The target is the PssD/Cps14F family polysaccharide biosynthesis glycosyltransferase from Lactobacillales, of which the sequence here may be a single domain.

Target sequence: MKKKSVKICMVSSSGGHLKELNELRMISEKYDTFQITELDKFSNIRIGNRQYYVRKIDRDEKYFFFNFLLIFIKTMVCFFRERPNIILTTGALVAYPACVIGKLMGAKVIFVESFARTKKLSLTGKLVYKFVDLFIVQWPTLSEKHPKAKYYGGLF

Starting binder, a nanobody: QVQLQESGGGLVQPGGSLRLSCAASGFTLKYYHTRWYRQAPGEEREFVAFIADEEDATNYADSVKGRFTISRDNGKNTLYLQMNSLKPEDTAVYFCVAEDFFLRESWGQGTQVTVSS

Predicted starting complex, target first:
């Protein structure tokens, strides 16, 4: 009987979220991994075996809902091609489509709340909290307030 | 009708330079993410360089950073790879690739680069 191989999607927004995701890059040394991140000329951290890009998105931009739908569609295309078993994300906006689609496709979803969140969950964290398989926080105050949240130290 | 054609490969001594071109016909390159890959005999195809469709975002394999530069001339509908400080380990067939929104890829036929004394 052949073992099923594990395939991990490592997904984040650009900037600080991507730097946090990169602290987990050793996972790509053990498992087949692919990355989804925002397209950003200042963000050139490559993680895993394959990299996919979604457009950069801001909650305040004029056509936010249309552009967010495009990210949803692109993420769905990536997941049908790659068929990941595990979704690992450090947030933020681009993490939401990956969490939703991953859960619907039967993947295990791991969400790591940003290091910057010391007292309150992020909006994305709040939206995914109830349905992700593992919710990790980087401050013990958050794990004390949120029963599902697990604290294992910080990434930095 | 959609075609990518690489050119500019050849034999060069270590430390030399080459500029690869990838001419696109049947579609407009600026609306696609584009990449260079290479493949040495008996090895798997490997990523070399990336340039985004609408932004000036680029990234490179670690083995070529600082030596290779990807660029695109939208007026000529052509992708380029400037390769400087060439090493024998850069010897490979180089392919250009265009990727659409749905991850469909169009590949060129490849151009041989040989770095040898």
């Amino acid at each position: 009987m052949k073992k099923k191989s594990v395939k991990i999607c490592m997904v984040s927004s650009s900037g600080g979220h991507l730097k946090e995701l990169n602290e987990l890059r050793m996972i790509s040394e053990k498992y087949d991994t692919f990355q989804i991140t925002e397209l950003d000329k200042f963000s050139n951290i490559r993680i895993g075996n394959r990299q996919y890009y979604v457009r950069k998105i801001d909650r305040d931009e004029k056509y936010f809902f249309f552009n967010f739908l495009l990210i949803f569609i692109k993420t769905m295309v990536c997941f049908f091609r790659e068929r990941p078993n595990i979704i690992l994300t450090t947030g933020a906006l681009v993490a939401y489509p990956a969490c939703v689609i991953g859960k619907l496709m039967g993947a295990k979803v791991i969400f790591v709340e940003s290091f910057a969140r010391t007292k309150k969950l992020s909006l994305t964290g709040k939206l995914v909290y109830k349905f992700v398989d593992l919710f990790i926080v980087q401050w013990p105050t958050l794990s004390e307030k949120h029963p599902k949240a697990k604290y294992y130290g910080g990434l930095f | 009708q959609v075609q990518l054609q690489e050119s500019g490969g050849g034999l060069v001594q270590p430390g030399g330079s080459l500029r690869l071109s990838c001419a696109a016909s049947g579609f407009t390159l600026k609306y696609y993410h584009t990449r260079w890959y290479r493949q040495a005999p008996g090895e798997e195809r490997e990523f070399v360089a990336f340039i985004a469709d609408e932004e000036d975002a680029t990234n490179y394999a670690d083995s070529v950073k600082g030596r290779f530069t990807i660029s695109r001339d939208n007026g000529k509908n052509t992708l380029y790879l400037q390769m400087n400080s060439l090493k024998p380990e850069d010897t490979a067939v180089y392919f250009c690739v265009a990727e659409d929104f749905f991850l469909r890829e169009s590949w060129g036929q490849g151009t041989q680069v040989t770095v040898s004394s």

Nothing here was tested at the bench: the structures and the effects on binding are all a model's predictions.

Step 1 takes the starting design and applies F50Y and A57G, both in CDR2, the second binding loop (numbers simply count along each chain). Within the binder, the F50Y and A57G changes together are predicted to decrease its affinity for the target by a large margin. In the starting design, F50 packs against the target's L39 and Y53, and A57 touches the target's L39 and K41. With the pair in place, the model cannot settle either residue reliably. Y50 brings a polar hydroxyl and G57 has no side chain to offer, so either could plausibly weaken the contact with L39; this step cannot separate them. The starting design remains the running best.

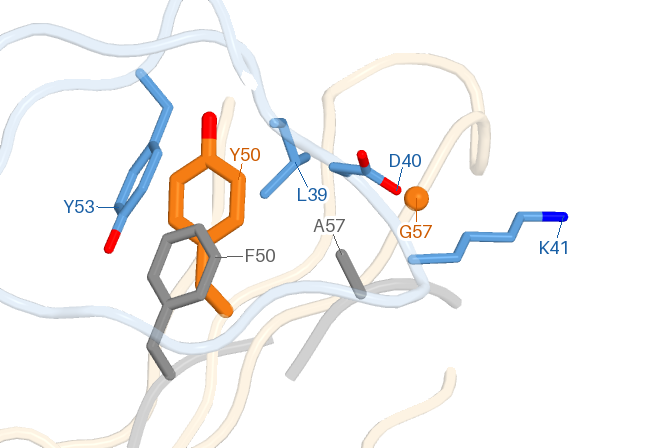
F50Y and A57G in close-up, with the old side chains in gray, the new ones in orange and the target's L39, D40, K41 and Y53 in blue. The close-ups each come from a single predicted structure, whose polar contacts are dashed; only those that persist from model to model count as bonds in the text.

Step 2 tries N59H in CDR2 and L103I in CDR3, the third binding loop. With N59H and L103I, this binder is predicted to grip the target far worse. N59 starts out hydrogen-bonded to the target's Y53 and packed on N44 and R46. H59 instead bonds to the backbone of S43 and packs on N44 and Y53. I103 keeps all of L103's contacts, including its backbone hydrogen bond to the target's R81, but the binder's E105 loses its salt bridge with R81. The lost N59 bond and the lost salt bridge may both contribute, though the paired mutations leave the cause open. The running best is unchanged.

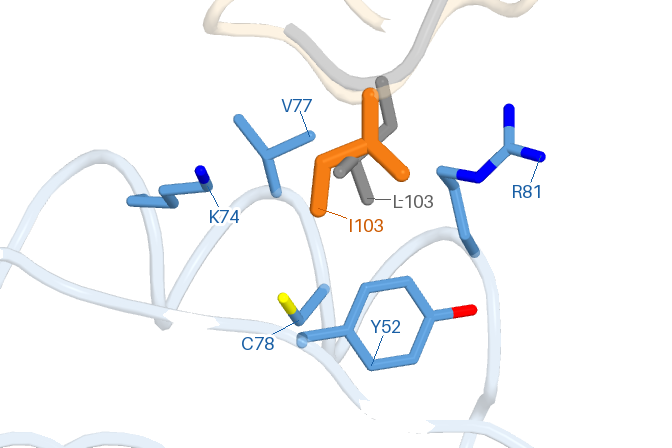
L103I in close-up, with the target's Y52, K74, V77, C78 and R81.

Step 3 makes a single mutation, A57V, in CDR2. Now, when it comes to A57V, binding to the target is predicted to get better, by a clear but not large margin. A57 rests on the target's L39 and K41; V57 is modelled against L39 alone. So the gain doesn't come from touching more residues. A likely reason is that valine sets a larger nonpolar surface against L39 than alanine can. A57V is carried forward, and the design containing it becomes the running best.

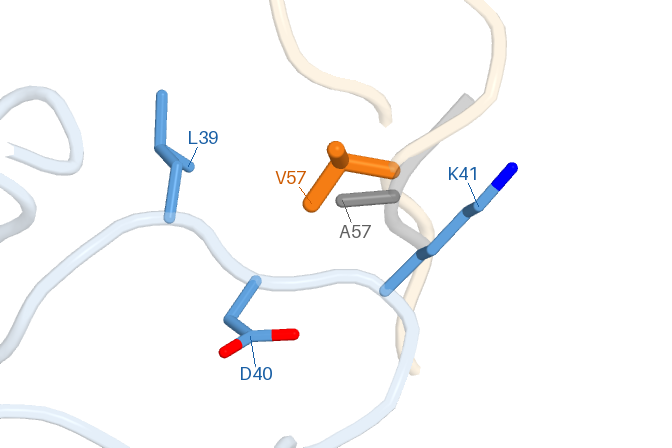
A57V in close-up, with the target's L39, D40 and K41.

Step 4 returns to position 50 with F50S. Summary for F50S: a large predicted setback. F50 lies across the target's L39 and Y53, whereas S50 has no placement the model can trust. Serine is small and polar, so it probably cannot replace the broad nonpolar face that the ring presents to L39. The running best keeps F50.

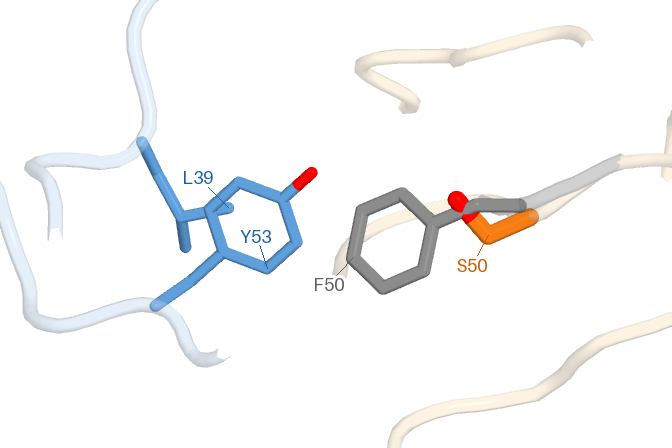
F50S in close-up, laid onto the earlier design's pose, with the target's L39 and Y53.

Step 5 applies L103M in CDR3. When L103M is applied, contact with the target should weaken, a plain loss rather than a large one. L103 packs among the target's Y52, K74, V77, C78 and R81, and its backbone bonds to R81. M103 keeps Y52, K74 and C78 but loses V77, R81 and the backbone bond. Nearby, the backbone of the binder's F101 also lets go of K74. Methionine is nonpolar too, so the trouble probably lies in how its longer, more flexible chain fits. L103 stays.

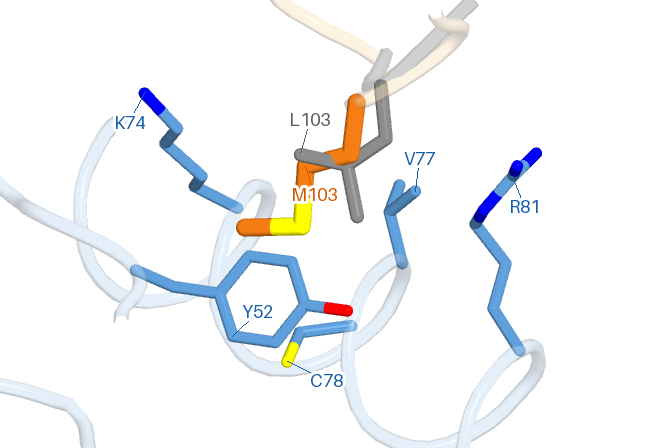
L103M in close-up, with the target's Y52, K74, V77, C78 and R81.

Step 6 combines F50L and N59L in CDR2. Within the binder, the F50L and N59L changes together are predicted to decrease its affinity for the target by a large margin. L50 still packs on the target's L39 and Y53, as F50 does. L59 gains packing on those same two residues but gives up contact with R46 and the hydrogen bond to Y53. Leucine's side chain cannot form hydrogen bonds, so that lost bond is a reasonable suspect, but the loss of the ring at position 50 could matter as well. The running best is unchanged.

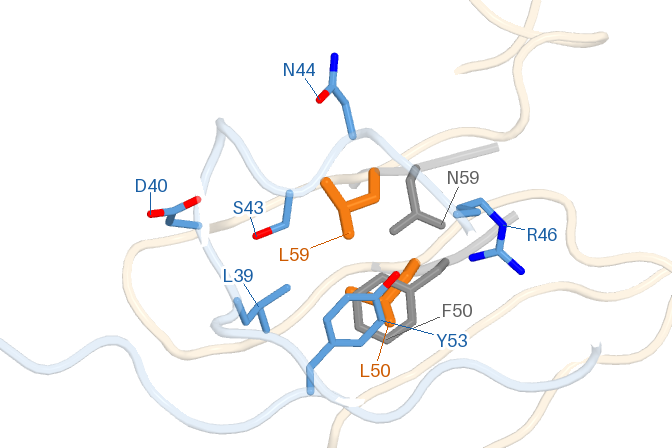
N59L and F50L in close-up, with the target's L39, D40, S43, N44, R46 and Y53.

Step 7 pairs E54R in CDR2 with R104N in CDR3. With E54R and R104N, this binder is predicted to grip the target better, by a clear margin. Neither original residue has a steady contact. R54 now packs on the target's R55, despite the two like charges sitting close together, while N104 hydrogen-bonds to the target's R81. Around them, the binder's D53 and D56 both form salt bridges with R55. There are costs: F102 trades its packing on V77 for a backbone bond to R81, and the backbone bonds of F101 to K74 and L103 to R81 disappear. The new polar contacts may outweigh those losses, but neither mutation can claim the credit alone. Both are carried forward with A57V in the new running best.

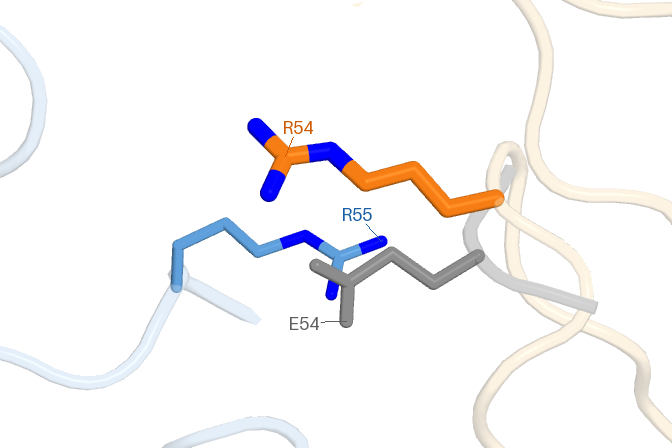
E54R in close-up, with the target's R55.

Step 8 enlarges position 57 again with V57I. Now, when it comes to V57I, binding to the target is predicted to get plainly worse. In the running best, V57 packs on the target's L39, D40 and K41, and I57 packs on exactly the same three. The contacts therefore don't explain the loss. Perhaps isoleucine's extra bulk is slightly too much for this spot, but that is only a guess from size. V57 stays.

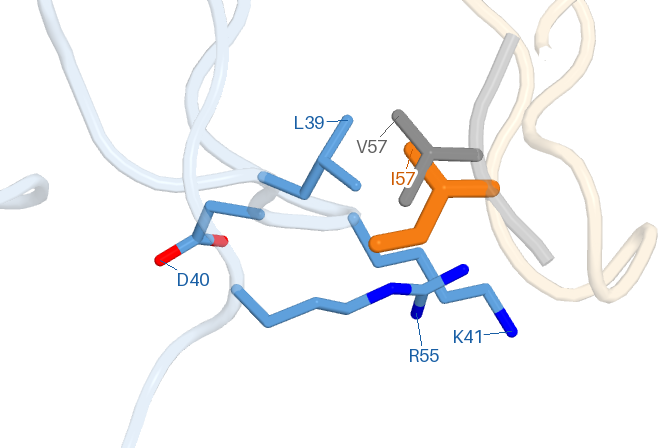
V57I in close-up, with the target's L39, D40, K41 and R55.

Step 9 moves to CDR1, the first binding loop, with R35Y. Summary for R35Y: a large predicted setback. The side chain of R35 hydrogen-bonds to the backbone of the target's Q51. Y35 makes no such bond and only grazes Y53. The missing hydrogen bond is the likeliest reason for the loss. The running best keeps R35.

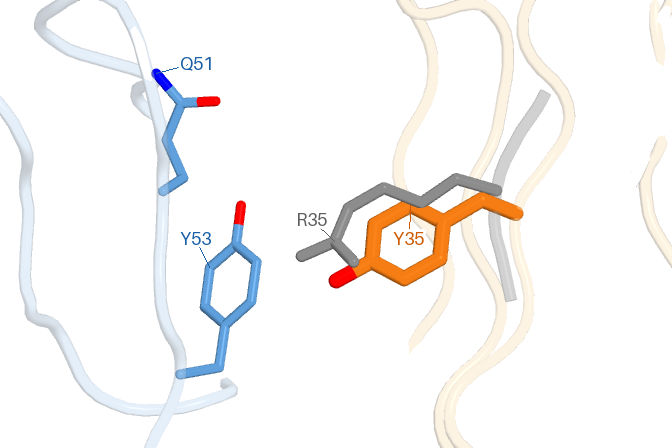
R35Y in close-up, with the target's Q51 and Y53.

Step 10 tests F101E in CDR3. When F101E is applied, contact with the target should weaken severely. F101 packs on the target's L70, I73 and K74, a mostly nonpolar patch with a positive charge at its edge. E101 might be expected to pair with K74, yet in the model it makes only a faint contact there and loses L70 and I73. A charged side chain probably suits those two nonpolar residues poorly. F101 stays.

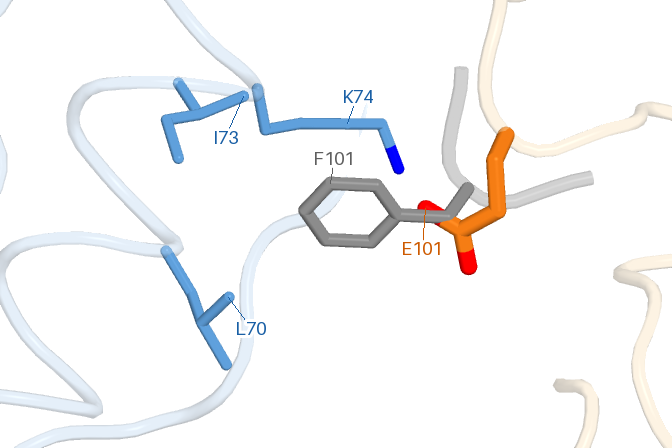
F101E in close-up, with the target's L70, I73 and K74.

Step 11 puts an acid at position 103 with L103D. Within the binder, the L103D change is predicted to decrease its affinity for the target by a large margin. L103 packs on the target's Y52, V77, C78 and R81. D103 keeps Y52, forms a salt bridge with K74 and adds a backbone bond to R81, while F102 regains V77. Against that, packing on V77 and C78 is gone from position 103, and R35 loses its bond to Q51. The new charge pairing apparently doesn't repay the lost nonpolar packing. The running best is unchanged.

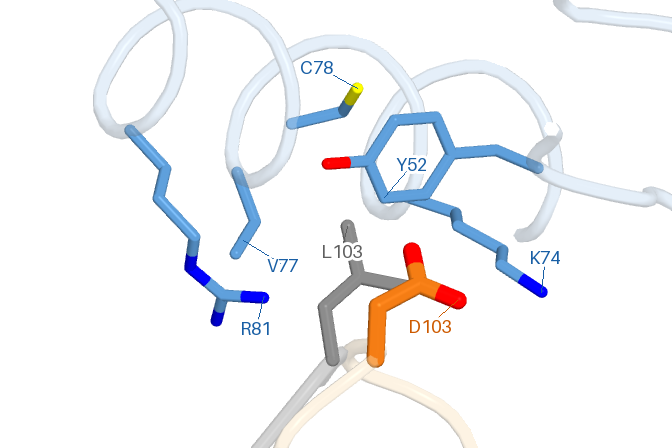
L103D in close-up, with the target's Y52, K74, V77, C78 and R81.

Step 12 joins R54Y in CDR2 to L103N in CDR3. With R54Y and L103N, this binder is predicted to grip the target far worse. Y54 loses R54's packing on the target's R55, and D56 loses its salt bridge with that same residue. N103 holds Y52 and R81 and hydrogen-bonds to K74, but abandons V77 and C78. Some contacts are gained: E99 pairs with K74, F101's backbone bonds to K74, and F102 packs on V77. Polar asparagine is probably a poor match for the nonpolar surroundings of position 103, though R54Y may share the blame. Neither is kept.

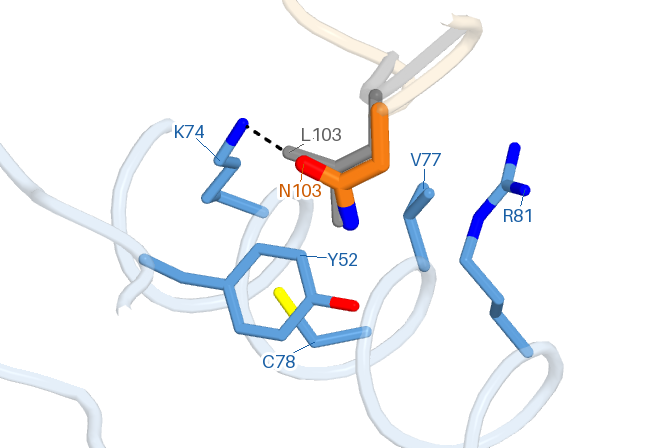
L103N in close-up, with the target's Y52, K74, V77, C78 and R81.

Step 13 changes the neighboring CDR3 residue with F102D. Now, when it comes to F102D, binding to the target is predicted to get much worse. In the running best, F102's one listed contact is a backbone hydrogen bond to the target's R81. The model finds no dependable position for D102, even though an acid near R81 might look attractive on charge alone. With no reliable new contacts to compare, the cause remains unclear. F102 stays.

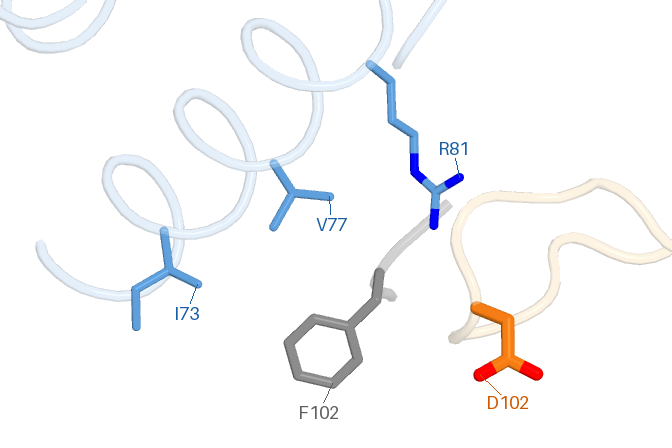
F102D in close-up, laid onto the earlier design's pose, with the target's I73, V77 and R81.

Step 14 tries F50Y by itself in the running best. Summary for F50Y: a large predicted setback. F50 packs on the target's L39 and Y53; Y50 cannot be placed with confidence. Tyrosine keeps the ring and adds only a hydroxyl, so that polar group beside L39 is the natural suspect. The result also suggests that F50Y could account for much of the loss in step 1, although the background has changed and A57G remains untested alone. F50 stays.

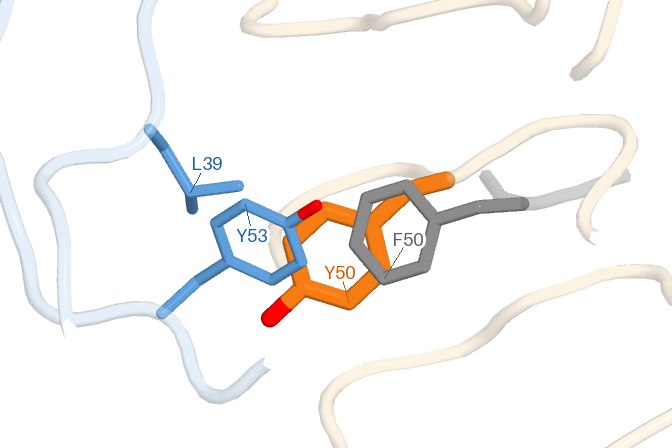
F50Y in close-up, with the target's L39 and Y53.

Step 15 makes the same kind of swap next door in CDR3, F102Y. When F102Y is applied, contact with the target should weaken, plainly but not drastically. Both F102 and Y102 make a backbone hydrogen bond to the target's R81, so the listed contacts don't explain the drop. The added hydroxyl is the only chemical difference, and it may be unwelcome here. The running best keeps F102.

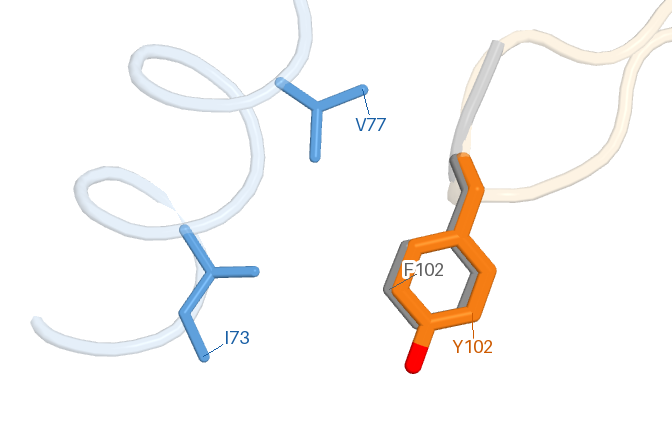
F102Y in close-up, with the target's I73 and V77.

Step 16 tests L103I without a partner. Within the binder, the L103I change is predicted to leave its affinity for the target about the same. I103 retains L103's packing on the target's Y52, V77, C78 and R81 and adds K74, while E99 gains a salt bridge with K74. Those extras bring no clear predicted benefit. Isoleucine is also nonpolar and similar in size, which probably explains the near tie. This points toward N59H as the main problem in step 2, with the caution that the background differs. L103 is retained.

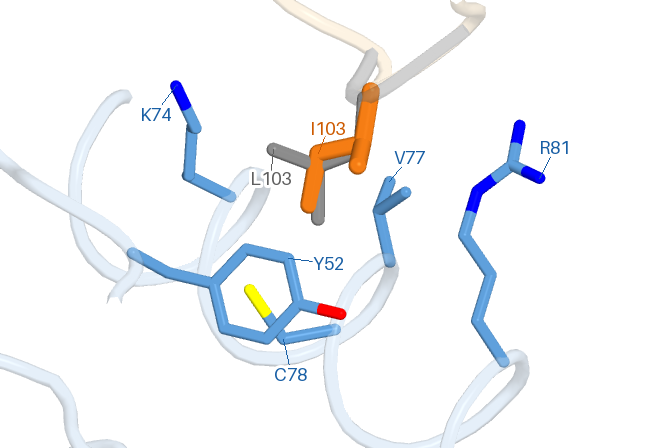
L103I in close-up, with the target's Y52, K74, V77, C78 and R81.

Step 17 combines D53H in CDR2 with F102I in CDR3. With D53H and F102I, this binder is predicted to grip the target far worse. D53 forms a salt bridge with the target's R55, and F102's backbone bonds to R81; the model places neither replacement reliably. Histidine lacks aspartate's negative charge, so losing the pairing with R55 is a plausible cause, but F102I also removes a ring and the two effects cannot be divided. Neither mutation is kept.

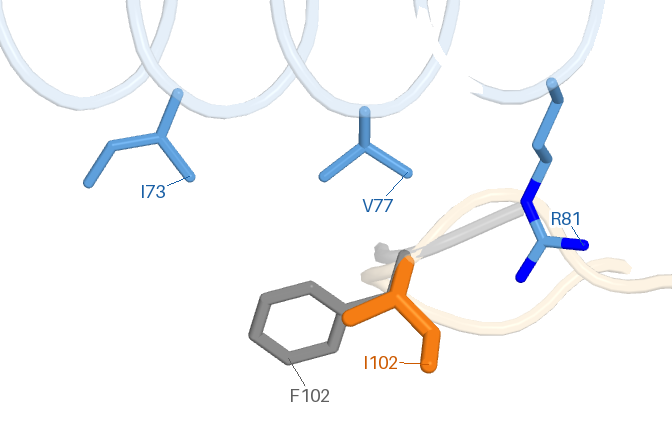
F102I in close-up, laid onto the earlier design's pose, with the target's I73, V77 and R81.

The overall best is therefore the design from step 7, carrying A57V, E54R and R104N. It is predicted to bind far better than the starting design.

Final binder: QVQLQESGGGLVQPGGSLRLSCAASGFTLKYYHTRWYRQAPGEEREFVAFIADREDVTNYADSVKGRFTISRDNGKNTLYLQMNSLKPEDTAVYFCVAEDFFLNESWGQGTQVTVSS

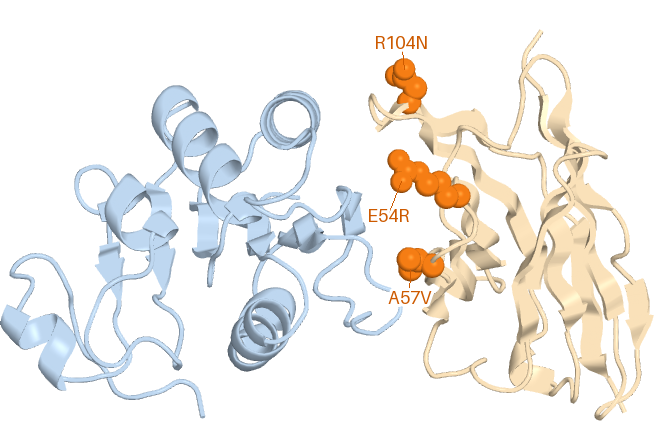
The whole final complex, with the target in pale blue, the binder in pale orange and the side chains that differ from the start as orange spheres.

Taken together, the predictions favor a binder that matches nonpolar side chains to the target's nonpolar patches and places polar or charged ones only where they find a partner. At position 50, they favor phenylalanine against L39 and Y53; tyrosine and serine both lose heavily, and leucine was tried only alongside N59L. Position 57 favors valine over the smaller alanine and the larger isoleucine. In CDR3, F101 suits L70, I73 and K74, while position 103 wants leucine or isoleucine near V77 and C78, not methionine, aspartate or asparagine, though asparagine was tested only in a pair. F102 is best left alone, for reasons the contacts don't reveal.

Among the polar positions, R35 is worth keeping for its bond to the backbone of Q51. N59 probably matters for its bond to Y53, but both of its replacements came with a second mutation. D53 and D56 offer negative charge to R55, and N104 offers a hydrogen bond to R81; the evidence for these is likewise entangled with other changes, as is the benefit of R54. The main thing to avoid is trading nonpolar packing for a new charge: the salt bridge that D103 makes with K74 doesn't rescue the predicted binding.